The target is Peptidase E: MKLKKLYFLFIIIPLLAFTTHKYYLSLTQIKFKEESKAVQIIINVFMDDIEIALNKDYDIDLQLATKKELKNNDVYFKRYLKTKLQFKINTSKKEFTYIGKEYDGDLVYFYLEIEDITEVNSIEITNKILLTHFPKQENLIKTEVHNKNKSVLLSKDDYREKLTYQ

The starting minibinder is: MTRAEKRAVFEALIEALMALKKNKSKLSDGEVDEIVSDVLKTADKYGVYEMMANIADALIYTQ

Modelled complex:
């Protein structure tokens, strides 16, 4: 019956259209804390995405936020972040300190700090987080320096940007 | 709610923001703000408020 074929198309076609393209996004917030002479960095990623990446890179089984979670796993996260991130402040490469991580539902927050920063005229960010495992990953960077807010979206083909503040 | 289901809600909210960005010129600033507010209210309910708020700011309000 012609109506049954047409009805089937209206049911099946919308179901196939609900196969959405996955968005792979992270957020990195960078704030110059002038009174503390430090640059605070907070990184927010999806737990499933970062777990897949670390399990593959280090041949481990994190099982984050479960009873079987791999103990002392901060060593792997610290290593990963040190490999994927670079910061230059006023054109000088700066090392960051890994403070720790927190879980919030399906998200992981990383807390990093760059100490002994008395002024910020420019920040160059290299962010390769998740880019090797997810070619569609986008890393949103938001900065606050002297009440000036800037943002940039980094990706596999454009993973480094220099921002200036005057 | 599973992680996969929460991830699907996040992705639907991103689609809504992209649609808003595409149609922003046809809306008043108040109408844009109301749509963003509704997106963020939903994001808060599903535990992705901070990430969604920063994405919305970058997509809708920055530049």
């Amino acid at each position: 019956m012609k109506l049954k074929k047409l009805y089937f198309l209206f049911i099946i076609i919308p179901l196939l259209a609900f196969t959405t393209h996955k968005y792979y996004l992270s957020l990195t917030q960078i704030k110059f804390k002038e009174e503390s002479k430090a640059v605070q960095i907070i990184i927010n990623v999806f737990m499933d995405d970062i777990e897949i990446a670390l399990n593959k890179d280090y041949d481990i089984d994190l099982q984050l936020a479960t009873k079987k979670e791999l103990k002392n796993n901060d060593v792997y996260f610290k290593r990963y972040l040190k490999t994927k991130l670079q910061f230059k402040i006023n054109t000088s490469k700066k090392e960051f300190t890994y403070i720790g991580k927190e879980y919030d539902g399906d998200l992981v927050y990383f807390y990093l700090e760059i100490e002994d920063i008395t002024e910020v005229n420019s920040i160059e960010i290299t962010n390769k987080i998740l880019l090797t495992h997810f070619p569609k990953q986008e890393n949103l960077i938001k900065t606050e320096v002297h009440n000036k807010n800037k943002s940039v979206l980094l990706s596999k083909d454009d993973y480094r940007e220099k921002l200036t503040y005057q | 709610m599973t992680r996969a289901e929460k991830r699907a809600v996040f992705e639907a909210l991103i689609e809504a923001l992209m649609a808003l960005k595409k149609n922003k010129s046809k809306l008043s600033d108040g109408e844009v703000d109301e749509i963003v507010s509704d997106v963020l209210k939903t994001a808060d309910k599903y535990g992705v408020y901070e990430m969604m708020a920063n994405i919305a700011d970058a997509l809708i309000y920055t530049q």

Every structure and outcome here is computed, not measured, and each effect comes from comparing predicted interfaces.

What does p.Arg7Thr do in the binder's first helix?

Prediction: Computed binding drops sharply. Arg7 forms a salt bridge with target Asp49, rests against Phe46 and hydrogen bonds to the backbone of Tyr23. With threonine, the binder cannot be placed reliably, probably because a short, neutral side chain offers neither the reach nor the charge. The starting design remains the parent.

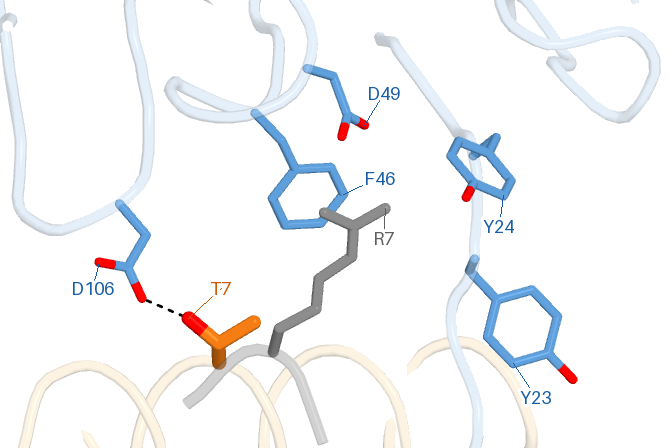
Binder p.Arg7Thr, with the old side chain gray, the new one orange, and target residues including Tyr23, Phe46 and Asp49 blue. Only one of the repeated predictions is pictured each time, with dashes for its possible hydrogen bonds; the description keeps to bonds found in a majority of the models.

How does p.Arg7Ser/p.Thr62Gln fare?

Prediction: The pair is expected to be very damaging. Serine removes the same arginine, while Thr62, in the binder's terminal loop, only grazes target Ser151 in the parent. No dependable binding mode emerges, and the previous trial makes the loss of Arg7 the likelier cause.

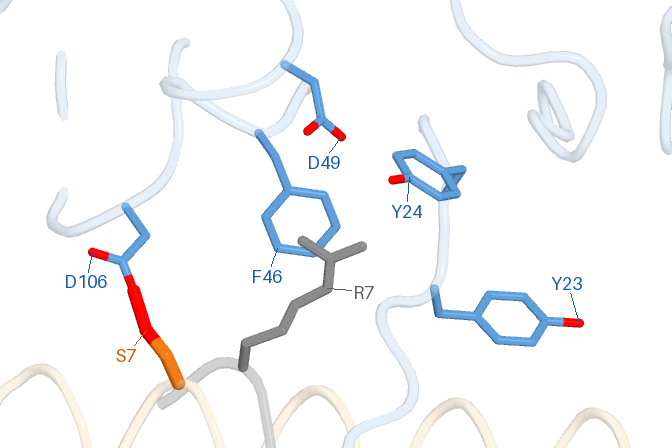
Binder p.Arg7Ser beside target Tyr23, Phe46 and Asp49.

What about p.Lys6Arg, which exchanges one positive side chain for another?

Prediction: Computed binding goes up. Lys6, in the first helix, simply lies against target Asp106. Arginine keeps that contact and adds a salt bridge to Asp106 and a hydrogen bond to the backbone of target Asp104. Its broad guanidinium group, rich in hydrogen bond donors, seems to suit this acidic loop. This variant becomes the parent.

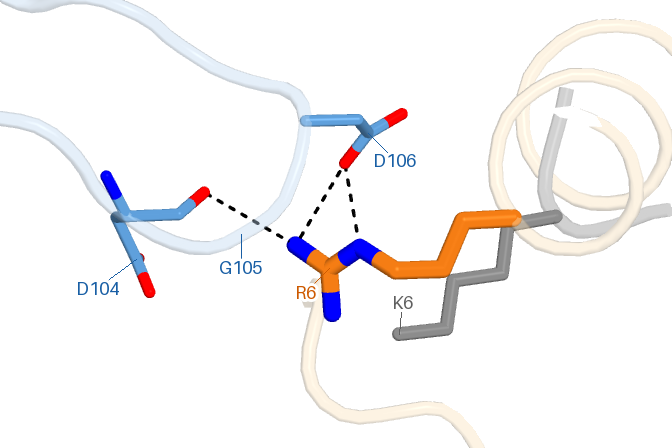
Binder p.Lys6Arg with target Asp104, Gly105 and Asp106.

What happens with p.Arg6Ala/p.Thr62Asp?

Prediction: Modelled affinity is lower. Alanine gives up Arg6's polar bonds to the target's acidic loop. Asp62 hydrogen bonds to target Ser151 but lacks threonine's packing along Asn149, Lys150 and Ser151, and the binder shifts. Both sites lose contacts, so the cost cannot be assigned to either alone.

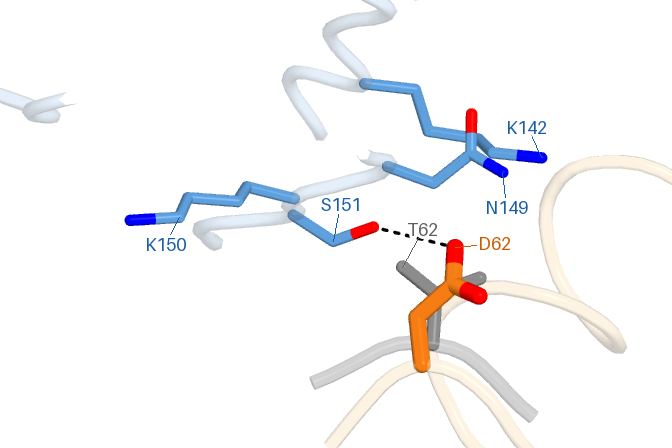
Binder p.Thr62Asp near target Lys142, Asn149, Lys150 and Ser151.

How does the binder's third helix take p.Ile55Val/p.Leu59Phe?

Prediction: The computed effect is strongly negative. Ile55 nestles against target Leu25, Leu27 and Leu140, and binder Leu59 also meets Leu140. The smaller valine hardly reaches this patch, phenylalanine finds no lasting contact, and the binder moves. These leucine-rich strands appear to need closely fitted aliphatic partners.

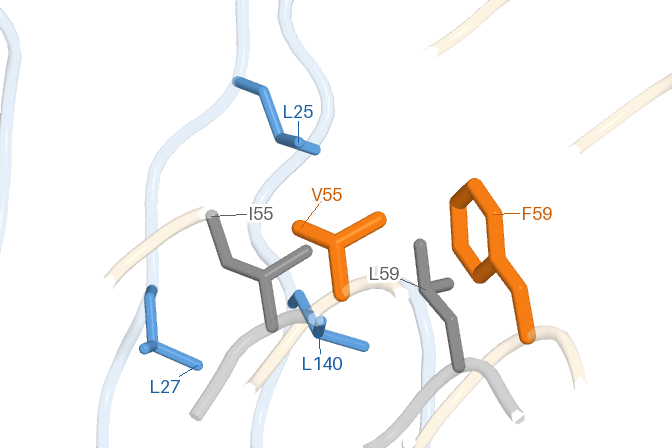
Binder p.Ile55Val/p.Leu59Phe with target Leu25, Leu27 and Leu140.

What follows from the charge reversal p.Glu11Lys?

Prediction: Expected affinity is much lower. Like the glutamate, Lys11 lies against target Lys22 and Tyr23, but the binder shifts, and its Arg6 and Arg7 lose their hydrogen bonds to the target backbone. A positive charge next to Lys22 plausibly pushes the first helix out of position.

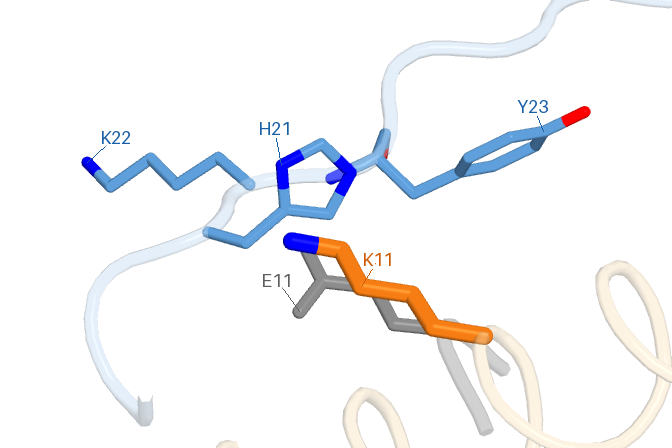
Binder p.Glu11Lys beside target His21, Lys22 and Tyr23.

What is the effect of p.Arg7Gln/p.Phe10Trp?

Prediction: Computed binding goes down steeply. In the parent, Arg7 pairs with target Asp49, and Phe10 sits against target Phe46, Asp106 and Leu107. The variant yields no trustworthy placement. Glutamine cannot form a salt bridge and tryptophan may be too bulky, though losing Arg7 could be enough by itself.

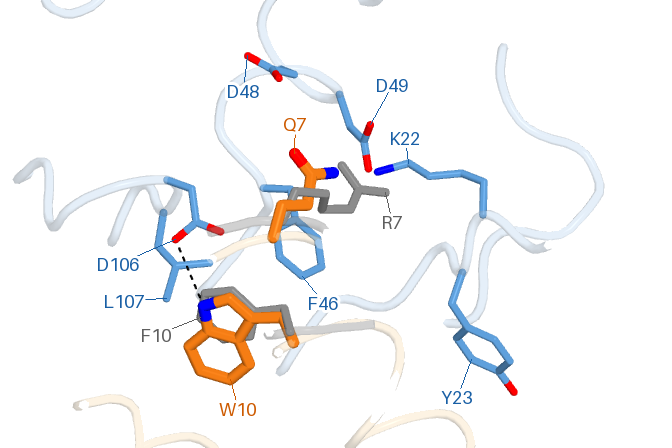
Binder p.Arg7Gln/p.Phe10Trp among target Phe46, Asp49, Asp106 and Leu107.

How does the first helix respond to p.Arg6Pro/p.Met18Arg?

Prediction: This combination is modelled as severely damaging. Proline removes Arg6's bonds to target Asp104 and Asp106, and it tends to disrupt helices. Binder Met18 only skims target Tyr23, Glu138 and Leu153, and the new complex is too uncertain to show what arginine does there.

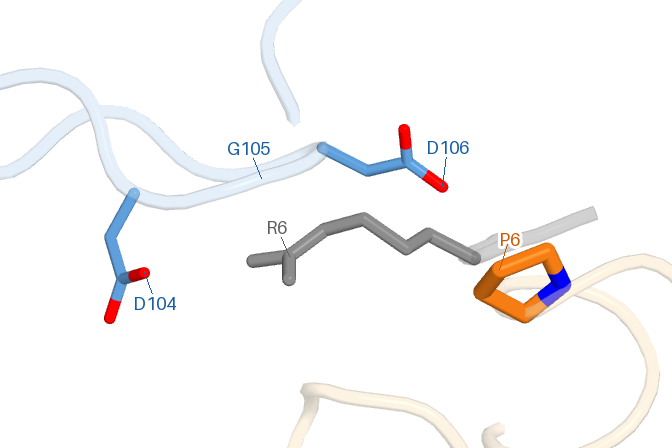
Binder p.Arg6Pro with target Asp104, Gly105 and Asp106.

What comes of p.Arg6Glu/p.Arg7Tyr?

Prediction: Modelled affinity falls far below the parent's. Both arginines go, along with their salt bridges to target Asp106 and Asp49, and the binder finds no convincing position. Glutamate would probably be repelled by the acidic loop, while tyrosine supplies bulk without a positive charge.

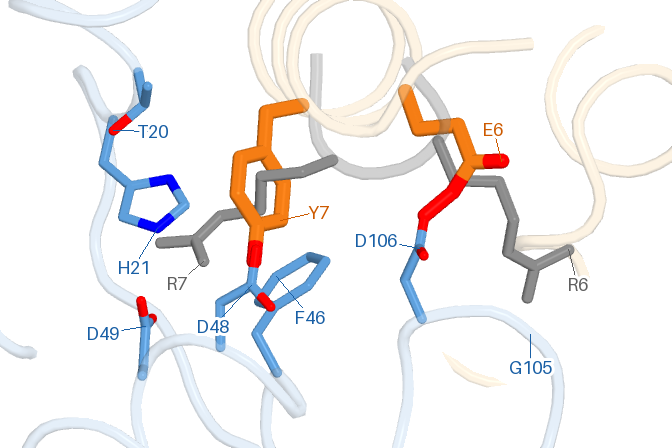
Binder p.Arg6Glu/p.Arg7Tyr near target Phe46, Asp48, Asp49 and Asp106.

What does p.Asn54Met do in the third helix?

Prediction: Its computed effect is negative. Asn54 touches target Leu27 and Gln29 and hydrogen bonds to Lys142. Methionine retains only the Leu27 contact, and binder Asp57 also stops packing against Lys142. A polar amide seems more useful at this edge of the hydrophobic patch than extra nonpolar surface.

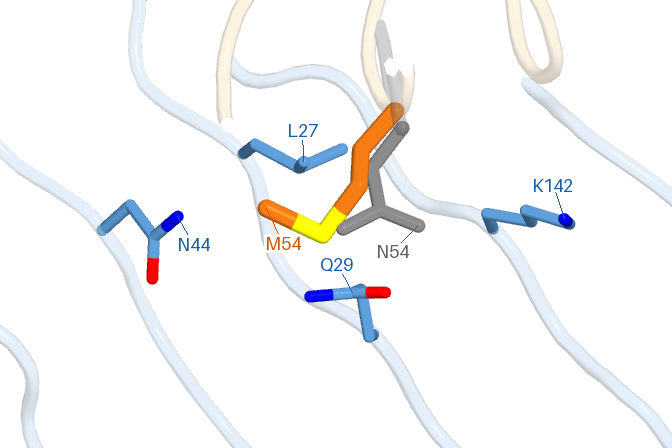
Binder p.Asn54Met with target Leu27, Gln29, Asn44 and Lys142.

How does the charge-preserving pair p.Arg6Lys/p.Asp57Glu compare?

Prediction: Binding is computed to be much weaker. Arg6 and Asp57 form salt bridges with target Asp106 and Lys142, respectively, whereas their replacements only brush those partners and the binder shifts. Side chain shape and length apparently matter even when the charges are unchanged.

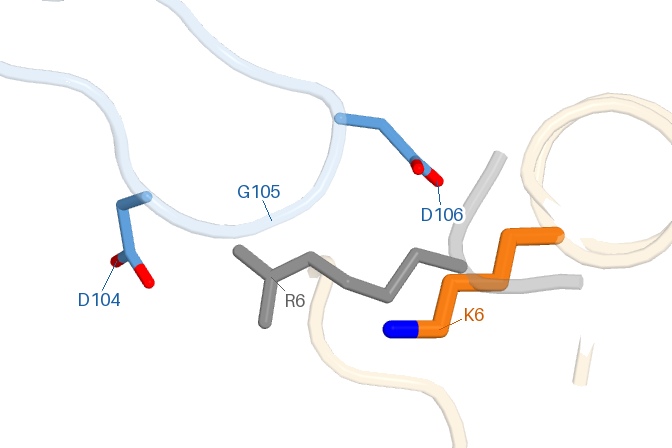
Binder p.Arg6Lys beside target Asp104, Gly105 and Asp106.

What about p.Arg3Glu/p.Arg6Ile?

Prediction: The pair is expected to be damaging. Arg3, early in the first helix, forms a salt bridge with target Asp48. Glutamate instead puts a negative charge near Asp48 and Asp106, while Ile6 scarcely meets Asp106. The binder moves, plausibly through a mix of repulsion and lost attraction.

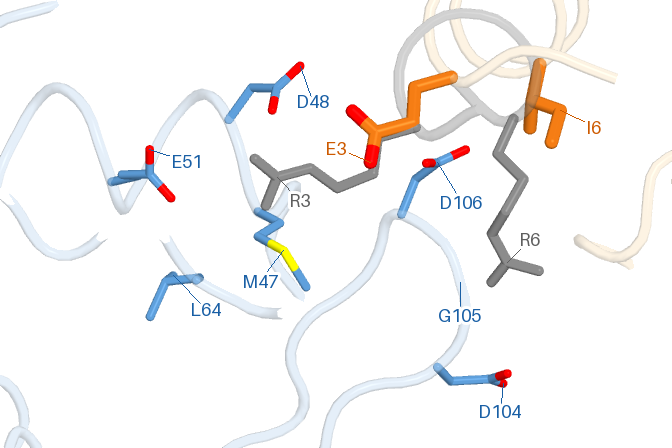
Binder p.Arg3Glu/p.Arg6Ile with target Met47, Asp48, Asp104 and Asp106.

What results from p.Arg3Tyr/p.Met18Ile?

Prediction: Computed binding declines substantially. Tyr3 trades the salt bridge with target Asp48 for a hydrogen bond, and Ile18 meets target Tyr23 more fully than methionine does. However, the binder shifts, and its Phe10, Asn54 and Ile55 lose packing with target Leu107, Gln29 and Leu140, respectively. Those losses may outweigh the local gain.

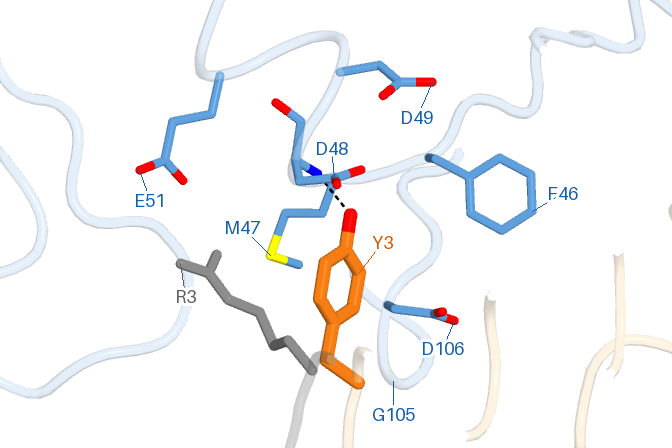
Binder p.Arg3Tyr near target Met47, Asp48 and Asp106.

How does p.Asn54Val/p.Ile55Ala fare?

Prediction: The modelled effect is large and negative. Val54 still contacts target Leu27 and Gln29 but cannot reproduce asparagine's hydrogen bond to Lys142. Ala55 loses nearly all of isoleucine's contact with the target leucines. This fits a need for hydrophobic bulk at position 55, although no trial changes it alone.

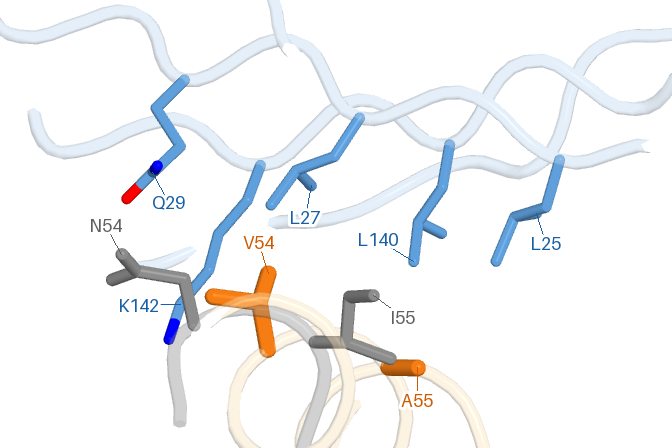
Binder p.Asn54Val/p.Ile55Ala with target Leu25, Leu27, Gln29, Leu140 and Lys142.

What happens with p.Phe10Val/p.Glu15Gly?

Prediction: The pair is expected to be advantageous. Val10 keeps phenylalanine's contact with target Phe46 but not with Asp106 or Leu107, and Gly15 largely gives up glutamate's packing against target Leu16 and Tyr23. Elsewhere, binder Ile35 reaches target Phe8, and Arg7 gains contact with target Asp106 while losing its hydrogen bond to Tyr23. These mixed changes do not clearly explain the gain. Both substitutions pass into the new parent.

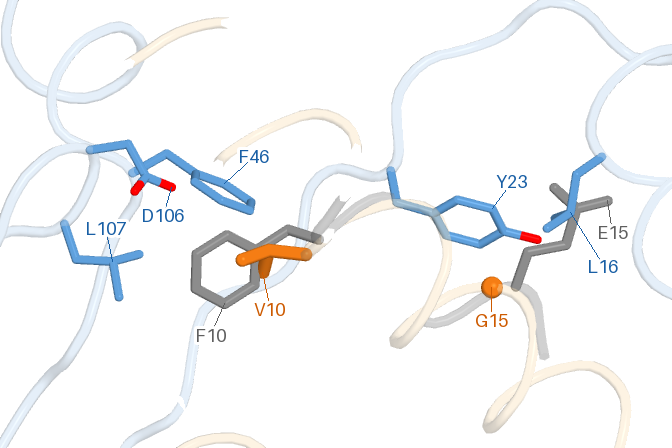
Binder p.Phe10Val/p.Glu15Gly with target Leu16, Tyr23, Phe46, Asp106 and Leu107.

What is the effect of p.Lys21Arg?

Prediction: Computed binding is essentially unchanged. Neither lysine nor arginine makes a persistent target contact from this spot late in the first helix, which probably explains why the substitution is tolerated. The parent keeps Lys21.

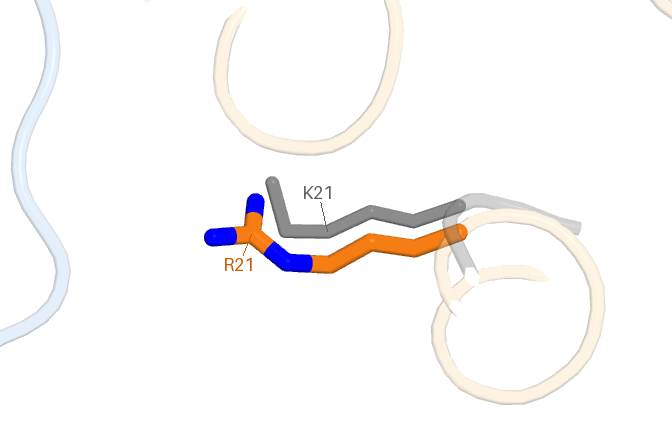
Binder p.Lys21Arg, with no target residue near enough to draw.

What does p.Arg6Lys do by itself in this parent?

Prediction: Expected affinity is lower. Here Arg6 forms salt bridges with both target Asp104 and Asp106, while lysine holds only Asp104. Binder Arg3 picks up a bridge to Asp106, apparently without making up the difference. Arginine thus outranks lysine at position 6 in two backgrounds.

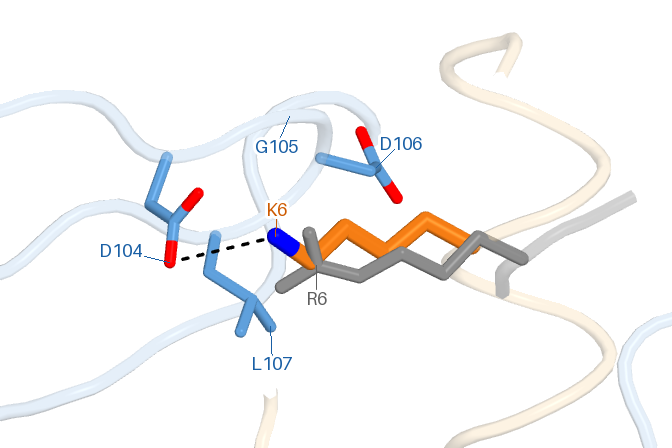
Binder p.Arg6Lys near target Asp104, Gly105, Asp106 and Leu107.

And what about p.Ala4Glu/p.Arg6Lys?

Prediction: Together they are modelled as highly damaging. Lys6 now has no stable target contact in place of arginine's salt bridges, and binder Ile55 loses its packing against target Leu140. Neither alanine nor glutamate at binder position 4 steadily touches the target, so the contacts leave that substitution's role unclear.

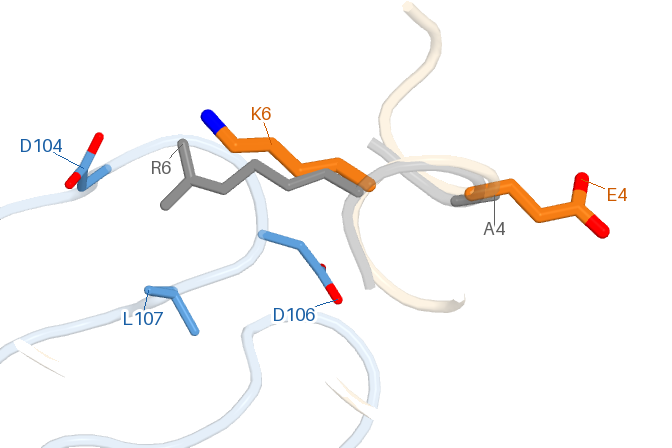
Binder p.Ala4Glu/p.Arg6Lys with target Asp104, Asp106 and Leu107.

How does p.Val10His/p.Thr62Asp compare with the parent?

Prediction: Computed affinity is higher. Where valine meets only target Phe46, His10 also reaches Leu107 and hydrogen bonds to Asp106, as suits a polar ring. Asp62, like threonine, contacts target Asn149 and Ser151, and it adds a salt bridge to Lys142, although binder Asn54 loses its hydrogen bond to that lysine. Neither substitution can take sole credit, and Asp62 also appears in the lower-ranked pairing with Ala6. Both are kept.

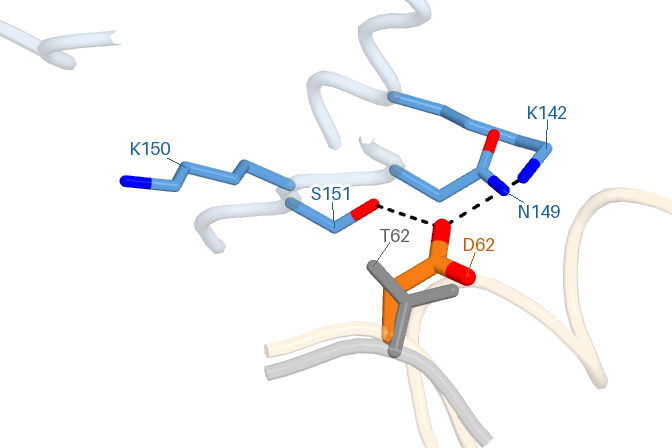
Binder p.Thr62Asp beside target Lys142, Asn149, Lys150 and Ser151.

The best design overall carries p.Lys6Arg/p.Phe10His/p.Glu15Gly/p.Thr62Asp. Its interface is modelled with confidence, and its predicted binding is far better than the starting design's.

Its sequence is: MTRAERRAVHEALIGALMALKKNKSKLSDGEVDEIVSDVLKTADKYGVYEMMANIADALIYDQ

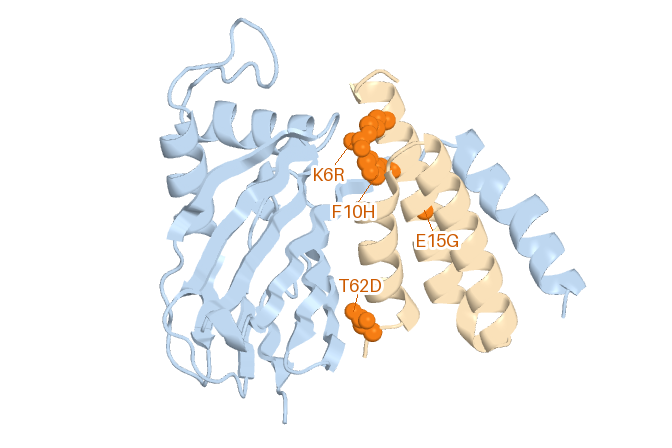
The whole final complex, with the target pale blue, the binder pale orange, and side chains that differ from the start as orange spheres.

Against Peptidase E, the predictions favor a first helix that presents arginines to the target's acidic surface: Arg3 to Asp48, Arg6 to Asp104 and Asp106, and Arg7 to Asp49. Positions 6 and 7 have the firmest support, since even lysine falls short at 6 and every variant lacking Arg7 loses a reliable placement. Nearby, binder position 11 does much better as glutamate than as lysine beside target Lys22. Position 10 accommodates valine or histidine against target Phe46, though each is tested only alongside another substitution.

On the binder's third helix, the predictions favor aliphatic Ile55 and Leu59 over the target's leucine patch, bordered by polar Asn54 and by short acidic side chains near target Lys142, at 57 and perhaps at loop position 62. The best design also contacts the target's N-terminal helix through binder Glu34, Ile35 and Asp38, which no trial varies. The changes to avoid are removing the arginines, placing like charges face to face, shrinking Ile55 and, probably, putting proline in the first helix. Even a substitution that preserves charge can lower predicted affinity when a salt bridge depends on the side chain's shape.